The target was an sce7725 family protein from Enterobacteriaceae, or possibly one domain of it.

Target sequence: MYYPYFRGKQFELLAIRDTANVMAEAGFTPIIEPVREALNGLERTLKTIKENDGRAIVIINPACGDHSTDGQSIAQLLKNEFSKYEKISVGILLDKSMTIAKVDNLLHSDLVHEVTFIHAGFDEPKALHERFGDGYMILPSNSGHAAK

Starting binder sequence: MSLKNYSRTQIFIFELIKELLSIYTNPGPDKAPKTDQDIIDFVDSHAKIFGVSDEVKEDVIKKLLELHKNPPKNKEEYKQKLKEIMKELMKKYQ

Predicted starting complex, target first:
């Protein structure tokens, strides 16, 4: 399974829309880290993915950009507009600043659909497994490397 | 974890053409390959990363050189041609 990583800047969102059909046919699942406060570009991109019967993982706690301290608006968008489309799912970014307690708080925040952990330097992988088991998919972030 | 086998060839085609599409949509400095050698070098560097065969590499080079011999009149047509090339190659190497 191939997971191309995008930061949700305007031109990366456009690249996702331009390739959504190809990604869906190839079975590629974009990982999207939103970086803009206004989410209308993200919403438009997710609608295009849905129209092409594609998959996506949307990070709700991005490390960079306007939502780096509060991902509630991203989670709200997914809940309000994409709750019936299970192929668009939630990513939780596990960077060095993340803790098990913060992960717990995110998981208890009434998320829609499946959750994927995106490993980006998280220091407690054994504790993650002990607390949450095998119930969650874990992907390496490679911070844009797969996208290049 | 996935049991599906994804062709390294399809990943190569996707990443190569996606980067070209990004170049034509980005308002920054013009980074587009301009000469036949620029195109060959651009394709060679991506082919090396993904470990694809010489036959695949030459097929992609041929299509991109054809595009540059008969250049589209504007950026939007360029993007449309690249999307067509991507679709064609992705289906061929399915």
């Amino acid at each position: 399974m191939y997971y191309p990583y995008f930061r949700g800047k305007q031109f990366e969102l456009l690249a996702i829309r331009d390739t959504a059909n190809v990604m869906a046919e190839a079975g590629f699942t974009p990982i999207i880290e939103p970086v803009r406060e206004a989410l209308n570009g993200l919403e438009r991109t997710l609608k295009t993915i849905k129209e092409n019967d594609g998959r996506a993982i949307v990070i709700i706690n991005p490390a960079c950009g306007d939502h780096s301290t509060d991902g509630q608006s991203i989670a709200q968008l997914l809940k309000n507009e994409f709750s019936k489309y299970e192929k668009i799912s939630v990513g939780i970014l596990l960077d060095k600043s993340m803790t098990i307690a913060k992960v717990d708080n995110l998981l208890h925040s009434d998320l829609v659909h499946e959750v994927t952990f995106i490993h980006a330097g998280f220091d407690e992988p054994k504790a993650l497994h002990e607390r949450f088991g095998d119930g969650y998919m874990i992907l390496p972030s490679n911070s844009g490397h797969a996208a290049k | 974890m996935s049991l599906k086998n994804y062709s390294r060839t399809q990943i190569f085609i996707f990443e190569l053409i996606k980067e070209l599409l990004s170049i034509y949509t980005n308002p920054g400095p013009d980074k587009a390959p301009k000469t036949d050698q620029d195109i060959i070098d651009f394709v060679d560097s991506h082919a090396k990363i993904f470990g694809v065969s010489d036959e695949v590499k030459e097929d992609v080079i041929k299509k991109l050189l054809e595009l540059h011999k008969n250049p589209p009149k504007n950026k939007e047509e360029y993007k449309q041609k690249l999307k067509e090339i991507m679709k064609e190659l992705m289906k061929k190497y399915q």

All structures and binding effects described here were computed, and none was measured.

## Variant 1: N26Q+M86W

N26Q+M86W was predicted to be very harmful relative to the starting design, which remained the baseline, the best design so far. Binder N26 had only grazed target F11, whereas M86, on helix 4, had rested against target T19 and V22. The variant could not be placed on the target reliably, so its contacts were unknown. A rigid tryptophan may not have fitted where flexible methionine did, but the two substitutions were not tested separately.

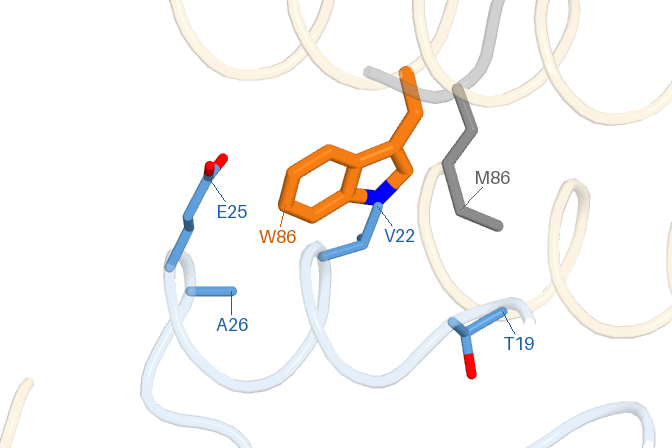
M86W is shown near target T19, V22, E25 and A26, with the old side chain in gray, the new one in orange and target residues in blue. In every panel, a dashed line is a polar contact in that particular model; some don't hold up in repeat predictions, and the text doesn't count them.

## Variant 2: L21Y

With L21Y, predicted affinity was much lower. Binder L21, on helix 1, had made only marginal contact with target T19. The tyrosine lay against target A15 and D18 and hydrogen-bonded to D18, and binder T25 and K87 also picked up contacts. However, binder K79 lost its salt bridge to D18, suggesting that the ring had disturbed a pairing worth more than the additions.

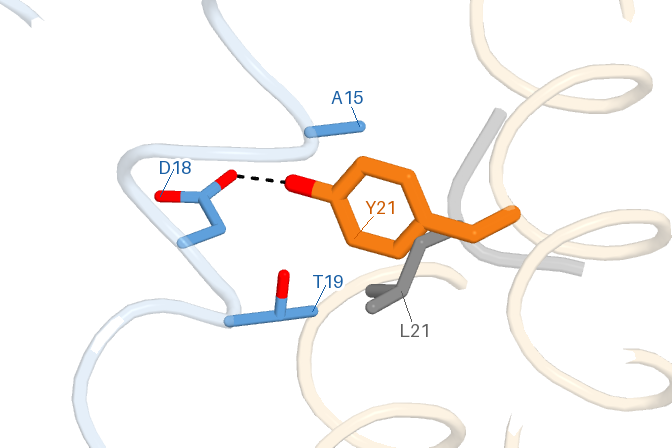
L21Y is shown with target A15, D18 and T19.

## Variant 3: F14Y+E15D

F14Y+E15D was predicted to weaken binding greatly. Binder F14, on helix 1, had sat among target Y2, P4, T19, M23 and F28. Tyrosine kept these neighbors and added a hydrogen bond to T19. The shorter D15 gave up the packing and hydrogen bond between binder E15 and target Y2, forming a salt bridge with target K148 instead. Either a hydroxyl in largely nonpolar surroundings or the loss of the Y2 contact could have been responsible.

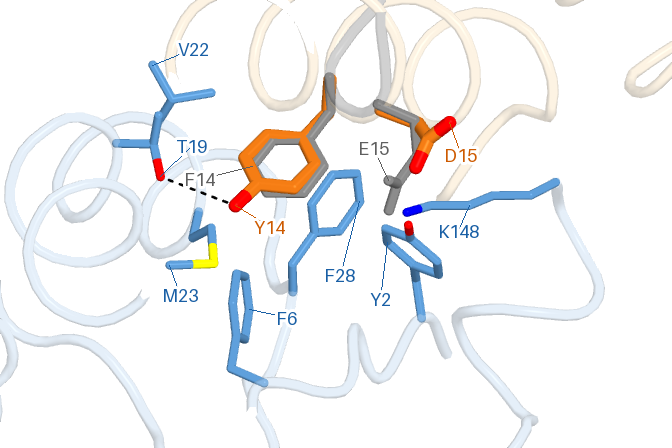
F14Y+E15D is shown with target residues including Y2, T19, M23, F28 and K148.

## Variant 4: N26Y+P27E

Predicted binding was improved by N26Y+P27E, and this variant became the baseline. Where binder N26 had scarcely reached target F11, Y26 spread over target F11, L14 and A15 and hydrogen-bonded to D18. Binder E27 stayed against F11, as the proline had. Tyrosine plausibly suited this spot because its ring could cover nonpolar surface while its hydroxyl met a carboxylate, although its contribution was not separated from that of P27E.

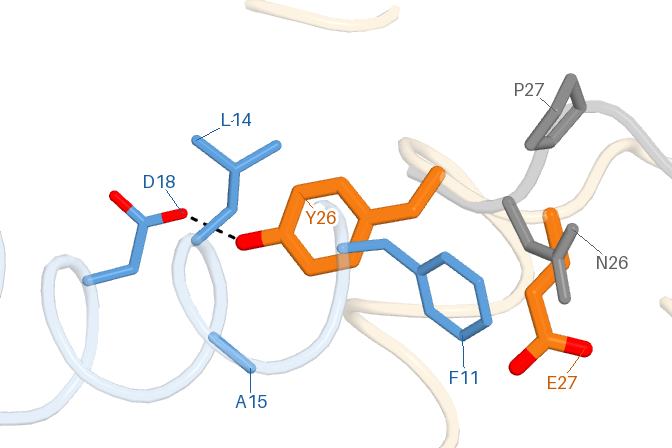
N26Y+P27E is shown with target F11, L14, A15 and D18.

## Variant 5: R8E+K83F

The pair R8E+K83F was predicted to be strongly harmful. Binder position 8 had no lasting target contact with either side chain. On helix 4, F83 lay against target D18 and T19 but could not reproduce the lysine's salt bridge to D18, and binder F14 lost contact with target Y2. A nonpolar ring beside a carboxylate may have been costly, as may the more negative overall charge from both substitutions.

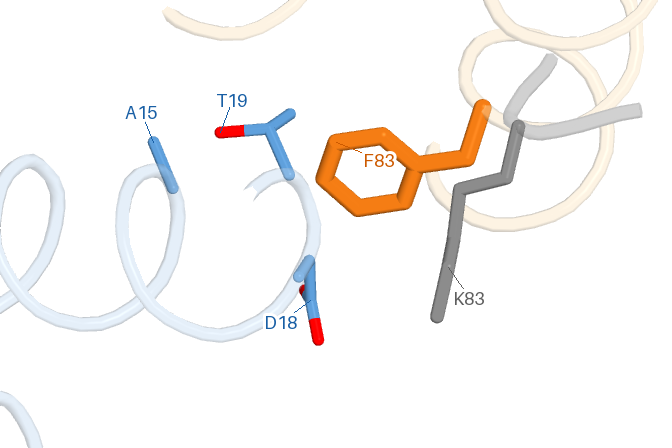
K83F is shown with target A15, D18 and T19.

## Variant 6: S22I

S22I was predicted to strengthen binding and was carried into the baseline. Binder S22, on helix 1, had hardly touched target F11, whereas isoleucine packed against both F11 and A15, probably filling nonpolar space that serine had left open.

Other contacts shifted too. Binder F14 exchanged target Y2 for F6, L21 settled against target D18, and Y26 left target A15. Binder K83 traded its salt bridge with D18 for a hydrogen bond to that residue's backbone, so this salt bridge appeared dispensable.

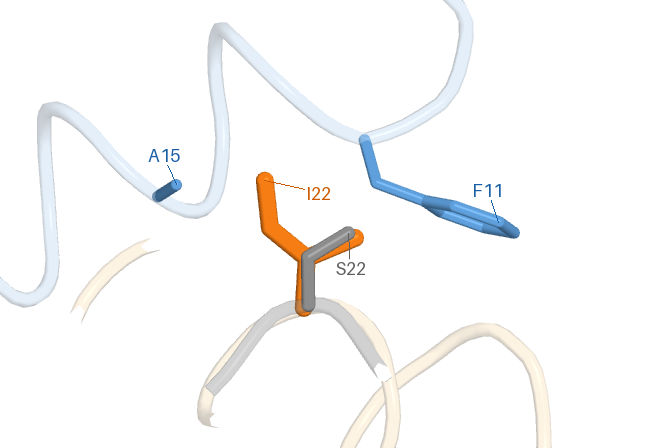
S22I is shown with target F11 and A15.

## Variant 7: S7K+K69N

After S7K+K69N, predicted binding was essentially unchanged, and neither substitution was kept. Binder S7, in a loop, had made no steady target contact, while K7 hydrogen-bonded to the backbone of target A26. Position 69, on helix 3, stayed clear of the target. The new bond may have offered little over hydrogen bonding to water.

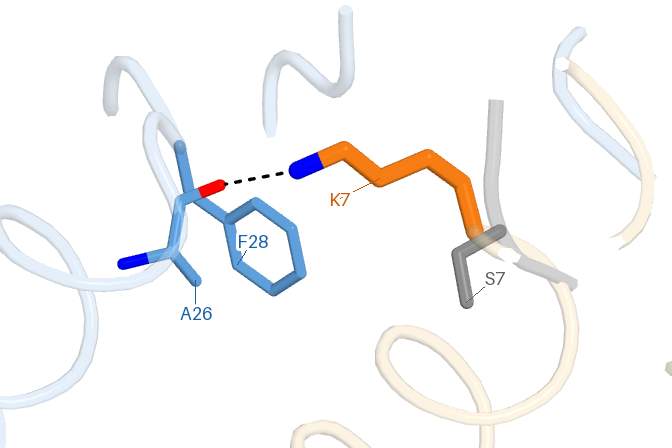
S7K is shown with target A26 and F28.

## Variant 8: F14I+E27D

Predicted affinity was far lower for F14I+E27D. In the baseline, binder F14 had nestled among target P4, F6, T19, M23 and F28, and E27 had leaned on target F11. No dependable binding arrangement emerged for the variant. The smaller, branched isoleucine may have failed to fill the ring's space, but shortening E27 could also have mattered.

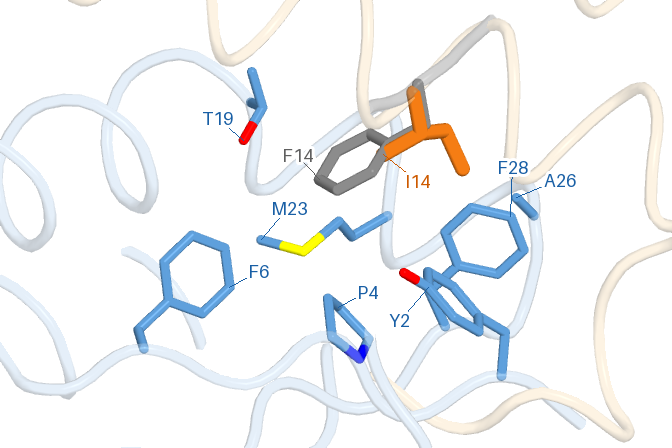
F14I is shown with target residues including P4, F6, T19, M23 and F28, with the variant superimposed on the earlier design's pose.

## Variant 9: K69N

On its own, K69N was predicted to be harmless, though without benefit, and the baseline stood. Neither lysine nor asparagine engaged the target. Elsewhere, binder I11 gained contact with target F28, and binder K83 lost its hydrogen bond to the target D18 backbone, so these shifts apparently had little net effect.

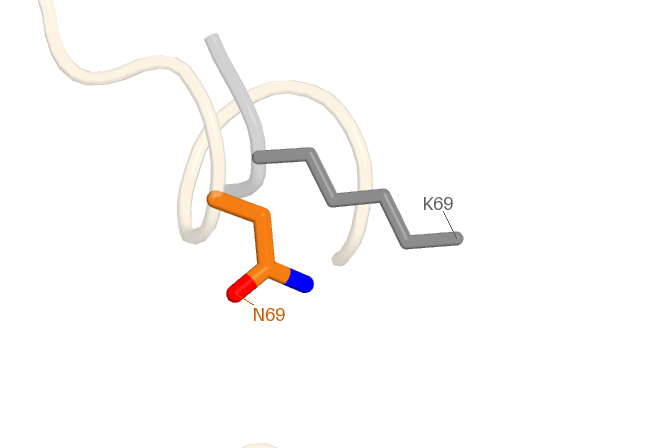
K69N is shown with no target residue close enough to be drawn.

## Variant 10: I11F

I11F was predicted to weaken binding. Binder I11, on helix 1, had packed against target Y2. Phenylalanine preserved this contact and extended to target G144 and H145. The contacts did not explain the decline, although the larger ring may have fitted awkwardly.

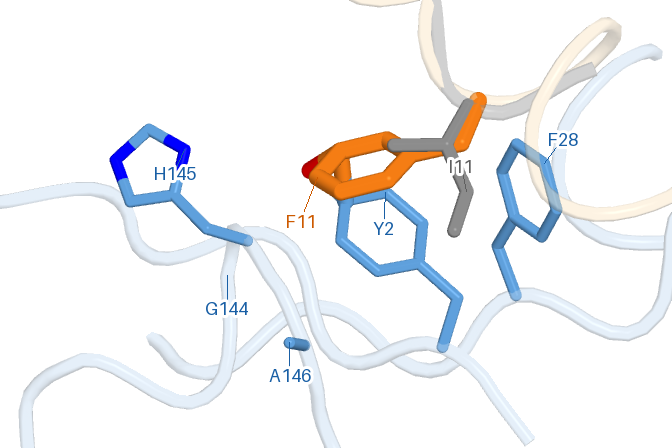
I11F is shown with target Y2, F28, G144, H145 and A146.

## Variant 11: L21Q+Y26N

Predicted binding was sharply reduced by L21Q+Y26N. Binder Q21 lost the leucine's contact with target D18 and only brushed T19. Restoring binder N26 retained contact with target F11 but removed the packing on L14 and the hydrogen bond to D18. Binder E27 also left F11, and binder F14 regained target Y2 while losing F6 and T19. The result was consistent with a role for Y26, but L21Q could have shared the cost.

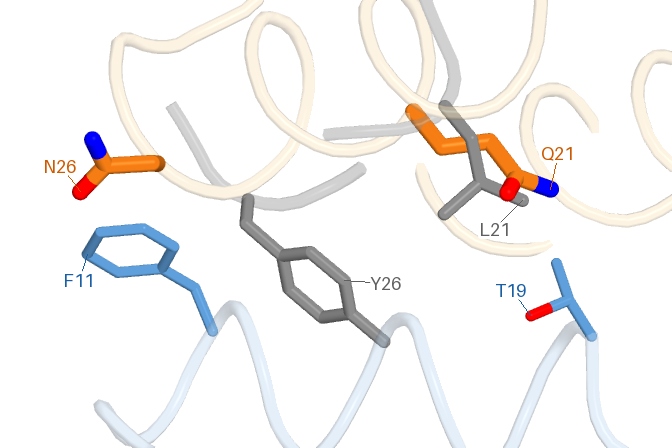
L21Q+Y26N is shown with target F11 and T19, with the old binder superimposed on the new pose.

## Variant 12: E15I

The single substitution E15I was predicted to be very harmful. Binder E15 had both packed against target Y2 and hydrogen-bonded to it, whereas isoleucine, whose side chain cannot form such a bond, barely reached it. Binder K83 lost its hydrogen bond to the target D18 backbone, but that had been tolerated with K69N. Since D15 had also lost Y2, the position appeared to need glutamate's length as well as its polar tip.

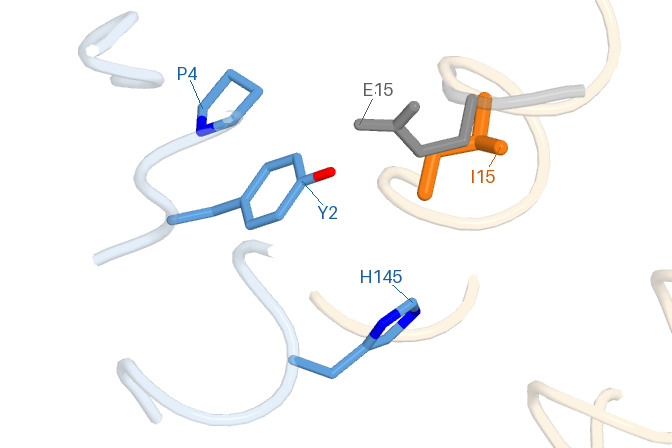
E15I is shown with target Y2, P4 and H145.

## Variant 13: I11L+F50W

For I11L+F50W, predicted affinity was much lower. Binder L11 kept target Y2 and added F28, while on helix 2, W50 lay against Y2 rather than target H145, the partner of F50. Binder Y6 gained a hydrogen bond to the target M1 backbone, and binder F14 lost target F6. Crowding around Y2 may have displaced helix 1, though neither substitution could be singled out.

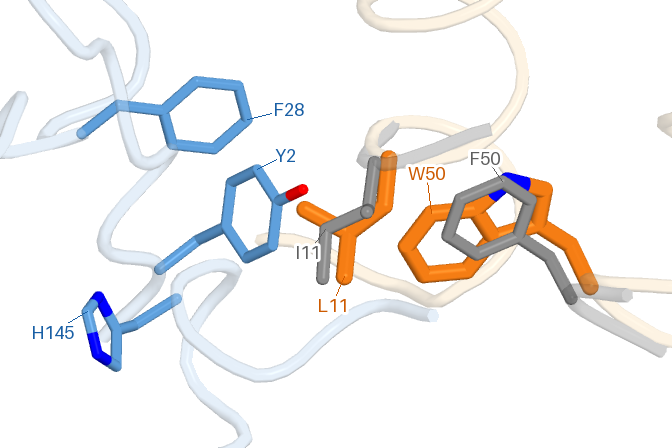
I11L+F50W is shown with target Y2, F28 and H145.

## Variant 14: L21R+E27D

L21R+E27D was predicted to weaken binding severely. Binder L21 had rested on target D18 and E27 on target F11, but the variant yielded no trustworthy model of the complex. Arginine might have paired with D18, yet it might equally have crowded or repelled binder K79 and K83. E27D had now appeared in two variants that could not be placed, and was also a possible cause.

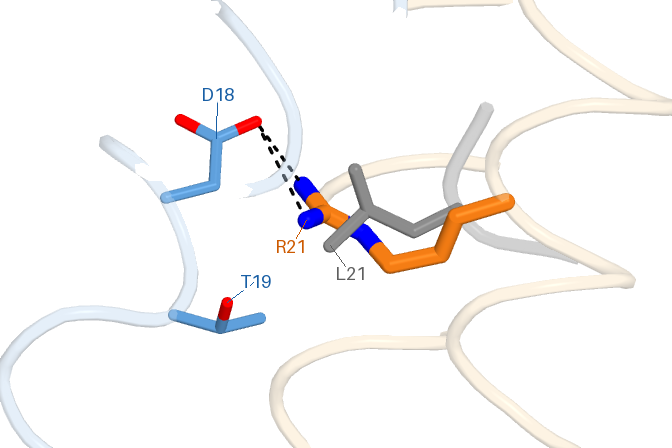
L21R is shown with target D18 and T19.

## Variant 15: F42Y

F42Y left predicted binding about unchanged and was not adopted. Binder position 42, on helix 2, made no persistent target contact before or after, so the added hydroxyl presumably had little to act on.

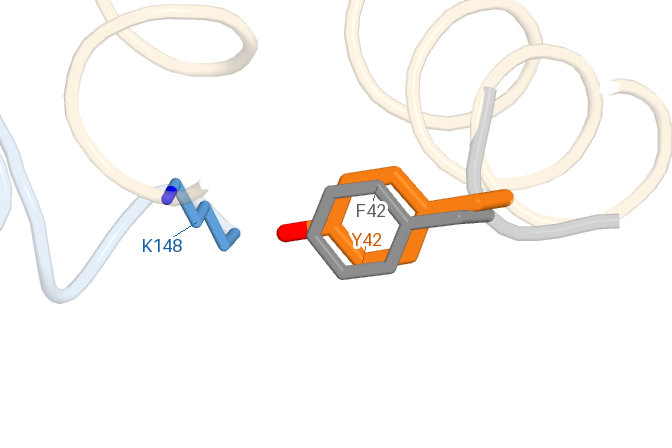
F42Y is shown with target K148.

## Variant 16: S7K

Taken alone, S7K was predicted to be harmless but no improvement, and the baseline was retained. Neither serine nor lysine held a target contact in this binder loop. The hydrogen bond to target A26 seen with S7K+K69N did not recur, suggesting that it had been incidental.

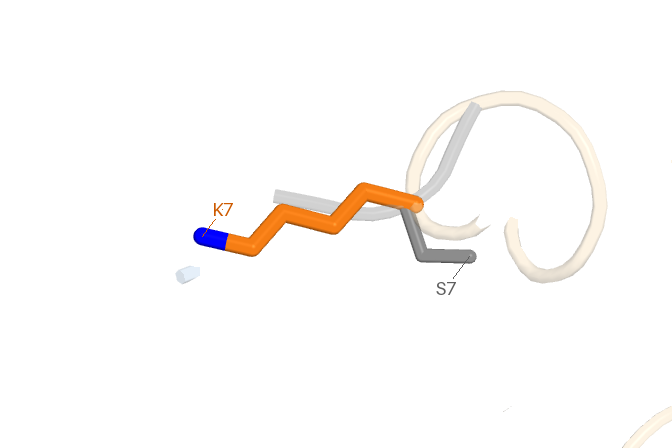
S7K is shown with no target residue near enough to be drawn.

## The final design and the target's preferences

The best design was variant 6, carrying S22I+N26Y+P27E. Its interface was modelled with confidence, and its predicted affinity was much higher than that of the starting design.

Final binder sequence: MSLKNYSRTQIFIFELIKELLIIYTYEGPDKAPKTDQDIIDFVDSHAKIFGVSDEVKEDVIKKLLELHKNPPKNKEEYKQKLKEIMKELMKKYQ

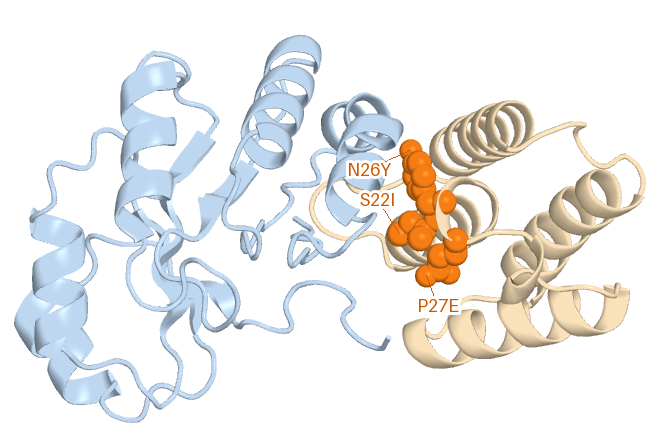
The whole final complex is shown with the target in pale blue, the binder in pale orange and the side chains that differ from the start as orange spheres.

The predictions favored covering the nonpolar patch at target F11, L14 and A15 with binder helix 1. This meant isoleucine at position 22 and tyrosine at 26, whose hydroxyl reached target D18, accompanied by E27. Along the same helix, they favored keeping phenylalanine at 14 among target P4, F6, T19, M23 and F28, with isoleucine at 11 and a hydrogen-bonding glutamate at 15 against target Y2. Around target D18, the preferred arrangement was leucine at binder position 21 and lysines at 79 and 83. Binder M86 and M90 offered flexible nonpolar packing on target V22, and F50 rested on target H145, although none of these three was varied alone.

The predictions argued against aromatic bulk at binder positions 11 and 21 and against removing the polar tip of E15. Less certainly, because they came only in pairs, they disfavored replacing F14, shortening E27 and placing large rings at 50, 83 or 86. The substitutions at 7, 42 and 69 made little predicted difference. Extra contacts alone were a poor guide, and the models favored additions that filled open nonpolar surface while preserving the hydrogen bond from binder E15 to target Y2 and the salt bridge from binder K79 to target D18.